Side-chain chemistry at a nanobody interface with a Heimdallarchaeum THUMP domain-containing protein

The site studied here, on a THUMP domain-containing protein from Heimdallarchaeum, poses a problem of mixed chemistry. Helical leucines and a loop tyrosine offer nonpolar surface, but they lie among charged side chains and exposed backbone groups that need polar partners when water is displaced. All structures and effects on binding described here are computed predictions, not measurements.

The target sequence is: MNEKNGLVISSARNFERSASSEVYYALTELLGYDDVTVYPVKKISGLSLAFFEQDSVTTLELLTRLVESDPSIFRFCLKLVPFQYEMSSSLDNFEQIGSLLSSKISSEHSWKILLRRRHTQLDRKSIISSIALKIANGKVDLENPDLIIIVEVIGQWSYVGLSPFSELSLSQYVHEQEFDDFSF

The starting nanobody is: QVQLQESGGGLVQAGGSLRLSCAASGRTSGLSAMGWFRKAPGKEREFVAAINLKDGTTYYADSVKGRFAFSRDNAKNTVYLQMNSLKPEDTAVYYCVAAVNIKHILTGDDVLAYWGQGTQVTVSS

A model of the two together, with the target as the first chain:
Amino acid sequence: MNEKNGLVISSARNFERSASSEVYYALTELLGYDDVTVYPVKKISGLSLAFFEQDSVTTLELLTRLVESDPSIFRFCLKLVPFQYEMSSSLDNFEQIGSLLSSKISSEHSWKILLRRRHTQLDRKSIISSIALKIANGKVDLENPDLIIIVEVIGQWSYVGLSPFSELSLSQYVHEQEFDDFSF
Amino acid sequence: QVQLQESGGGLVQAGGSLRLSCAASGRTSGLSAMGWFRKAPGKEREFVAAINLKDGTTYYADSVKGRFAFSRDNAKNTVYLQMNSLKPEDTAVYYCVAAVNIKHILTGDDVLAYWGQGTQVTVSS
């Protein structure tokens, strides 16, 4: 289990490189980050990953501000999800991250787990229970949590985040007409 | 997600000194720069001073060079502005600013910089 700040990037099928390029530009040219890596996830359509040194929740807040100021920044990226940890997809590692996150959750906070799985046979209930049974603090609130434990299982790798929000959704800014024009 | 709390403002006679403080709290680990702007009535907001938290480089507006000195306390996520030889023209609301990159402070970026609520400095003649 490694601390790695980053974003899971969603796009339409076949637009992974375009979405990756948009995110790379925003992180490097607009936010001024150094040492940024962004690439499509091989063999999984519509997904890319970004990695950088800065806090992923702060990064997503700043990207939200950028989009509110200029909605044209993203034309291919549909969703950004923050994470702070990378690990191999195993129940043992989910238990370990549960124990680590327990120390970061105050007794006065409410929380929930938000799990998304792609290309895995690991059982949903097993993943959730491996994490949740290790959380000693706070209260579960499925409707209005203070904190969200984000779990993105992507084949053999999993990306986990603790965040007050689950994502930046960008689908309302992506215009289908531009994609159809290029089909001719 | 980043909160900035200014303190140390007040009323001072011309030629006097004040020390402004700004404490950053919240998700501060990504901040690489902090600084100060000021806004006087009838004037546009102007850059005063900044520091690059990575290498300690400081920047000053020409109008304050030699009179104002920037310093910091990394353990407390706090920066200071020592203001000496104050003039009536220094009267303004002073705003702390922080960013993930120094360029957002130097340009006064309302979108990508975090801004405090301000502290009043009044210099009487």

Residues are numbered sequentially along each chain, without an antibody numbering scheme. Every mutation is in the nanobody, and each mutant is compared with the reference, the best design up to that point. Initially, the nanobody's CDR3 loop lies against the target's E29 to Y33 and the helix bearing L62, R65 and L66, while CDR1 reaches target D55.

Changing R to V at position 27, in CDR1, is predicted to be harmful. The arginine forms a salt bridge with target D55 and rests against V57, whereas valine only grazes D55 and T58. Losing both charge and reach probably outweighs a new contact between nanobody N101 and target G32.

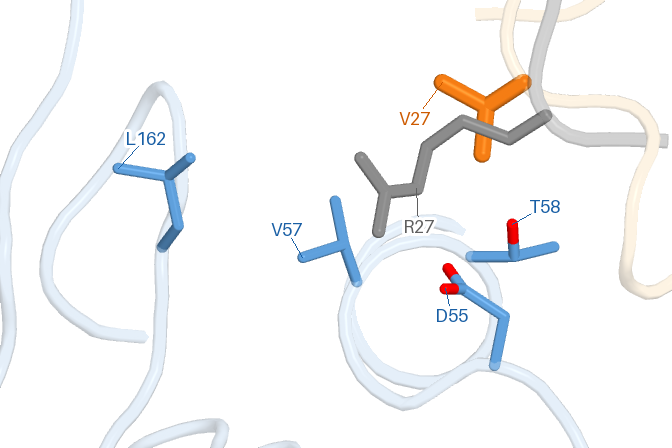
R to V at position 27 near target D55, V57, T58 and L162, with the old side chain gray, the new one orange and target residues blue. Throughout, dashed lines are the polar contacts of just the one model drawn; the text goes by what most predictions agree on, which may be fewer bonds.

A CDR3 mutant combining K to Y at position 103 with H to V at position 104 is predicted to be very harmful. In the reference, K103 hydrogen-bonds to the backbone of target E29, and H104 to that of L30 and L31. The mutant cannot be placed reliably on the target. Valine has no side-chain donor and tyrosine has a different geometry from lysine, but their effects cannot be separated.

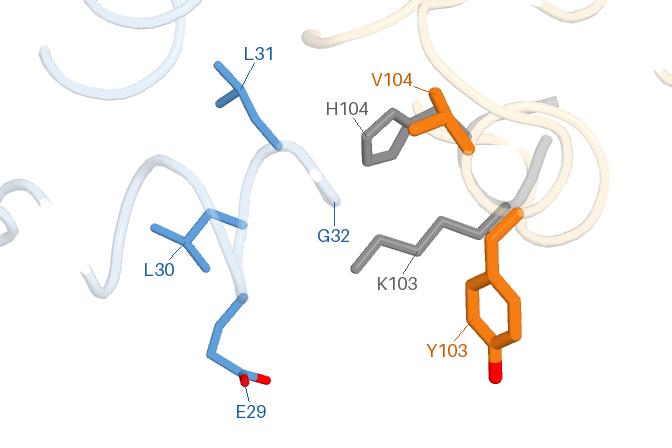
K to Y at position 103 and H to V at position 104, laid onto the reference pose beside target E29, L30, L31 and G32.

Pairing R to I at position 27 with Y to D at position 114, in CDR3, is predicted to be harmful. Isoleucine gives up the salt bridge to target D55 and merely brushes the surface. Aspartate gains a salt bridge to target R65, but the tyrosine's packing against L62 and R65 disappears, as does the backbone hydrogen bond from nanobody A113 to R65. The new charge pair apparently cannot repay the combined losses.

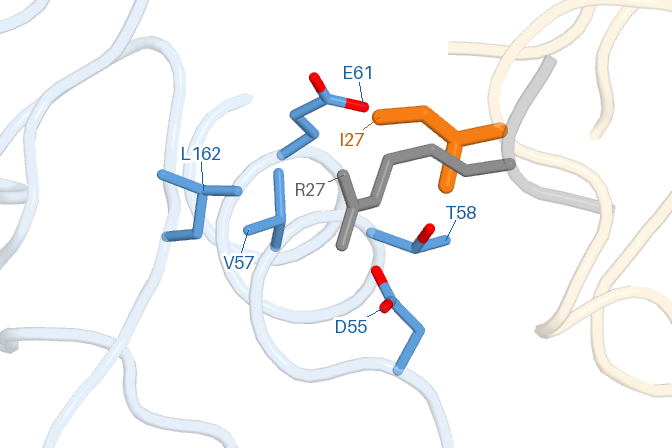
R to I at position 27, with target D55, V57, T58, E61 and L162.

Severe harm is predicted for H to F at position 104 together with V to E at position 111, also in CDR3. No dependable binding arrangement emerges. Phenylalanine keeps a ring but cannot make histidine's hydrogen bonds, while glutamate puts a charge where valine lay against target R65, L66 and S69. Either could be responsible.

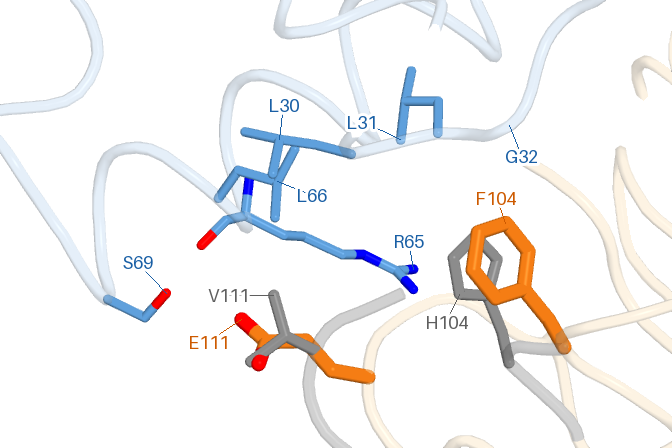
H to F at position 104 and V to E at position 111, with target L30, L31, G32, R65, L66 and S69.

On its own, Y to N at position 114 is predicted to be harmful. Asparagine hydrogen-bonds to target R65, but it does not cover L62 and R65 as the ring does, and nanobody A113 again loses its bond to R65. This suggests that broad packing is worth more here than a small polar partner for the arginine.

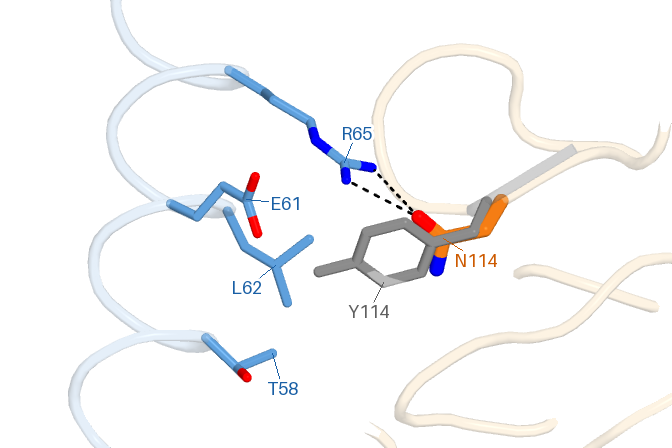
Y to N at position 114, with target T58, E61, L62 and R65.

The mutant with H to L at position 104 and L to W at position 112 is predicted to be strongly harmful. Its position on the target is uncertain. Nanobody L112 ordinarily sits among target L31, L62 and L66, where tryptophan may be too bulky, but the simultaneous loss of histidine's hydrogen bonds could equally explain the result.

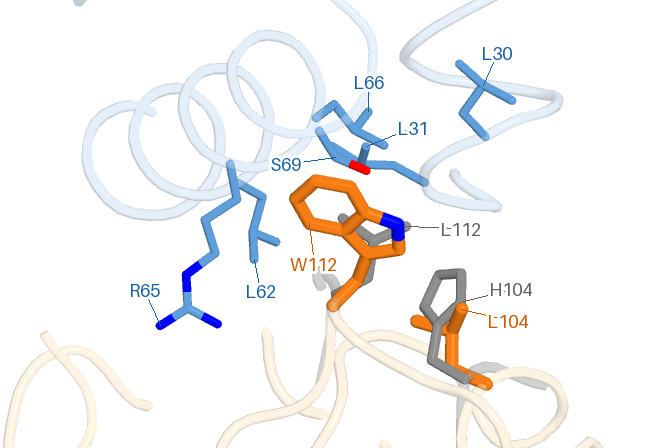
H to L at position 104 and L to W at position 112, laid onto the reference pose near target L30, L31, L62, R65, L66 and S69.

Replacing V with F at position 100, in CDR3, is predicted to be helpful. Valine touches target Y33 and L62, and the phenyl ring keeps both while reaching Q54 and T58, apparently filling space that valine leaves open. Nanobody Q1 gains packing on target V57 and T58, and R27 on D55, although H104 loses packing on L31, and V111 on L66 and S69. This mutant becomes the reference.

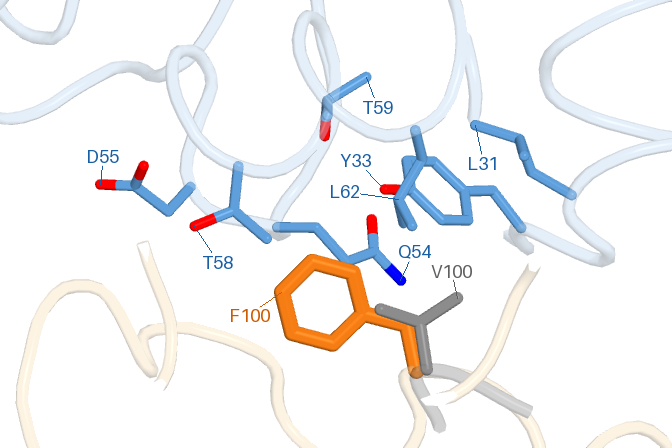
V to F at position 100, with target L31, Y33, Q54, D55, T58, T59 and L62.

The mutation R to K at position 27 is predicted to be harmful. Lysine preserves the packing on target D55 and V57 and a main-chain hydrogen bond to T58. It lacks, however, both the salt bridge to D55 and the hydrogen bond that arginine makes to the backbone of target L162. Positive charge alone seems insufficient, perhaps because only the branched guanidinium group can serve both partners.

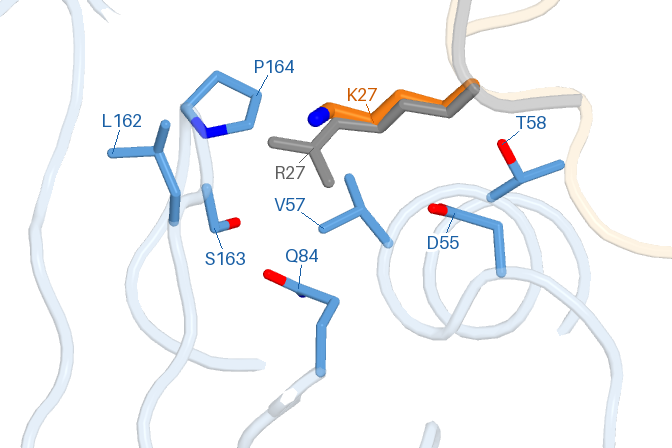
R to K at position 27, with target D55, V57, T58, Q84, L162, S163 and P164.

D to L at position 110, in CDR3, is predicted to be harmless, though it brings no clear benefit. Aspartate scarcely reaches target R65, and leucine finds no lasting partner, as expected of a position at the margin of the interface. The reference keeps D110.

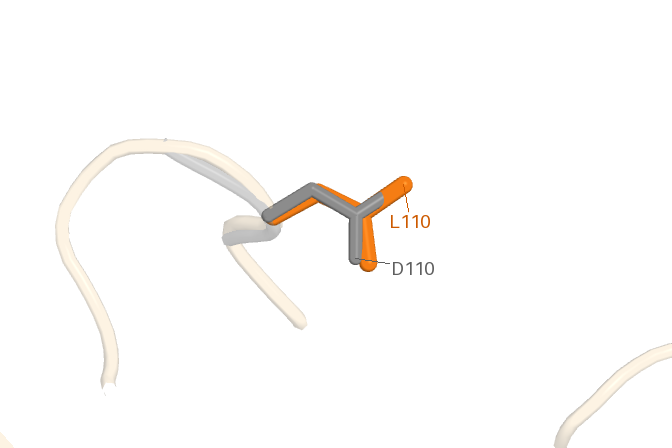
D to L at position 110, with no target residue close enough to be drawn.

Exchanging F for Y at position 100 is predicted to be markedly harmful. Tyrosine still meets target T58 and L62 but loses Y33 and Q54, and nanobody Q1 comes away from target V57, T58 and E61. The added hydroxyl may find neither room nor a partner, shifting the ring and the nanobody around it.

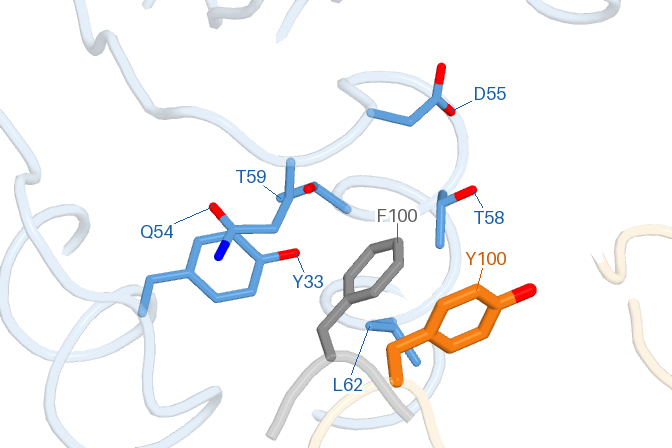
F to Y at position 100, with target Y33, Q54, D55, T58, T59 and L62.

For Y to P at position 114, the prediction is one of substantial harm. In this reference the tyrosine lies along target T58, E61, L62 and R65 and hydrogen-bonds to E61. Proline maintains none of these contacts, and nanobody Q1 also loses its hold on that helix. Besides removing the aromatic ring, proline may distort the end of CDR3.

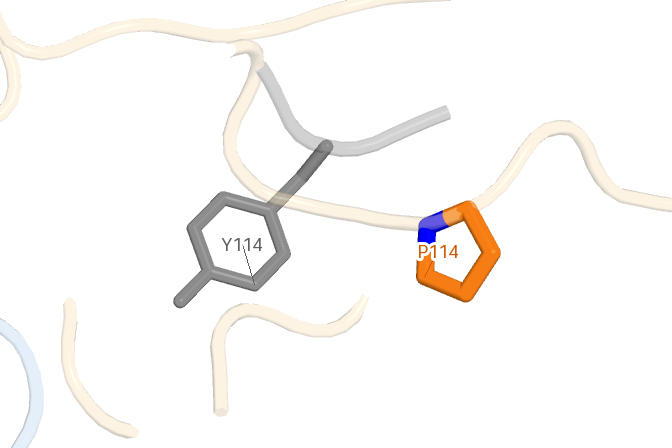
Y to P at position 114, with the old nanobody laid onto the new pose and no target residue near enough to be drawn.

Combining F to V at position 100 with V to I at position 111 is predicted to be harmful. Isoleucine extends the packing from target R65 to L66 and S69, but valine at position 100 surrenders Q54 and T58. Nanobody Q1 loses target V57 and T58, and R27 its bond to L162. Since the mutant undoes an earlier gain, removal of the ring is the likelier cause.

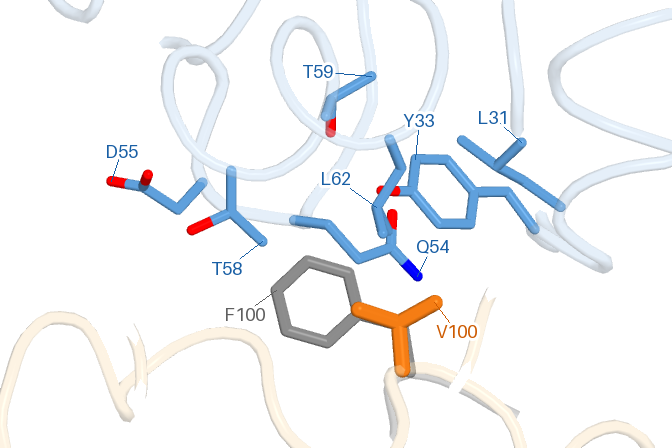
F to V at position 100, with target L31, Y33, Q54, D55, T58, T59 and L62.

A to Y at position 113, in CDR3, is also predicted to be harmful. Both residues bond to target R65 through their backbone, and the larger side chain adds no contact. The neighbouring L112 loses target L62, while H104 regains packing on L31. A shift of the loop is possible, but the contacts offer no clear explanation.

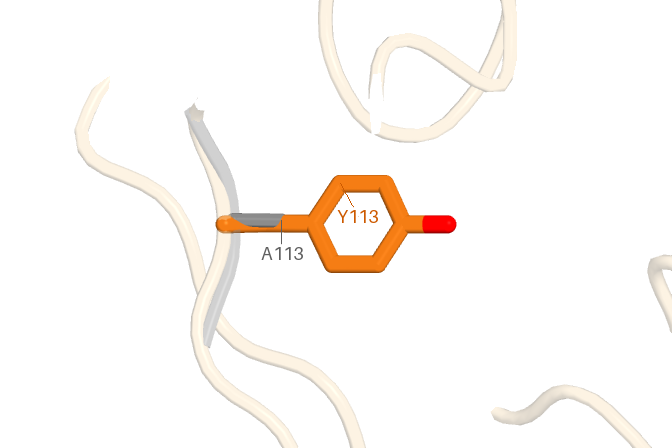
A to Y at position 113, with no target residue within drawing range.

S to G at position 29, in CDR1, together with V to I at position 111, is predicted to be helpful. Glycine gives up serine's packing on target D55 but keeps the hydrogen bond between their backbones, which it may accommodate more easily. Isoleucine retains valine's interactions with target R65 and adds L66, a natural partner for a longer aliphatic group. Neither mutation is tested alone, so the credit belongs to the pair, and both enter the reference.

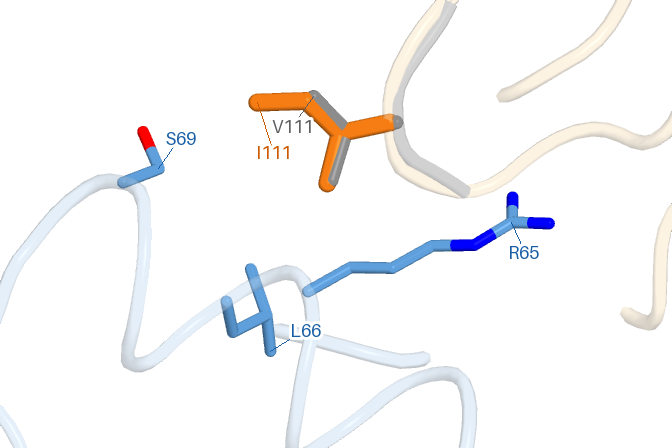
V to I at position 111, with target R65, L66 and S69.

Changing G to L at position 30, in CDR1, is predicted to be highly harmful. The glycine makes only a glancing contact with target Q54, yet the leucine mutant has no well-defined placement. There may be no room for a side chain, or the loop may need a conformation accessible to glycine; the contacts cannot distinguish these possibilities.

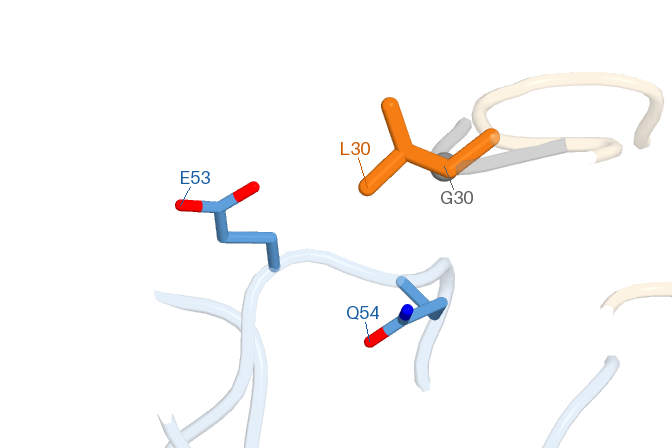
G to L at position 30, with target E53 and Q54.

The best design overall carries S to G at position 29, V to F at position 100 and V to I at position 111. Its interface is modelled with confidence, and it is predicted to be a large improvement on the starting nanobody.

Its sequence is: QVQLQESGGGLVQAGGSLRLSCAASGRTGGLSAMGWFRKAPGKEREFVAAINLKDGTTYYADSVKGRFAFSRDNAKNTVYLQMNSLKPEDTAVYYCVAAFNIKHILTGDDILAYWGQGTQVTVSS

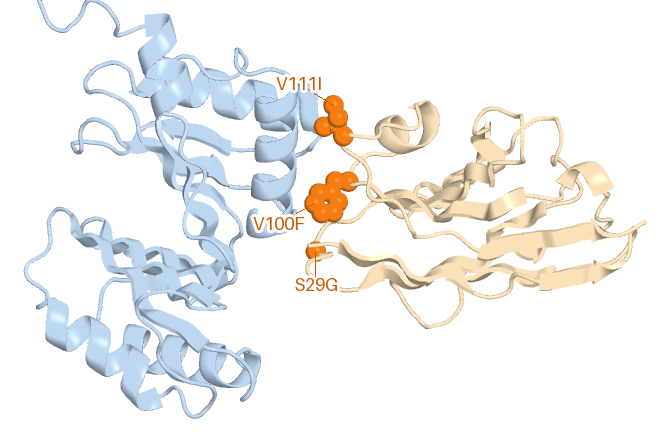
The final complex, with the target pale blue, the nanobody pale orange and the side chains that differ from the start as orange spheres.

For this target, the predictions favor a nonpolar core held by precisely placed polar groups. Nanobody F100 supplies a plain aromatic ring against target Y33, Q54 and T58, the aliphatic I111 and L112 cover R65, L66 and L62, and Y114 lies along the same helix with a hydrogen bond to E61. At one edge, R27 bridges target D55 and the L162 backbone, beside a glycine at position 29. At the other, N101, K103 and H104 hydrogen-bond to the target backbone between E29 and G32, although the evidence for keeping K103 and H104 comes only from double mutants. Nanobody Q1 on target V57, T58 and E61, and nanobody K54 paired with target D34, complete the modelled interface without having been varied.

The predictions argue against aliphatic residues or even lysine at position 27, a hydroxyl on the ring at position 100, small polar residues or proline at position 114, and added bulk at positions 30 and 113. They favor extra nonpolar surface only where it meets the target and leaves the surrounding hydrogen bonds and salt bridges intact.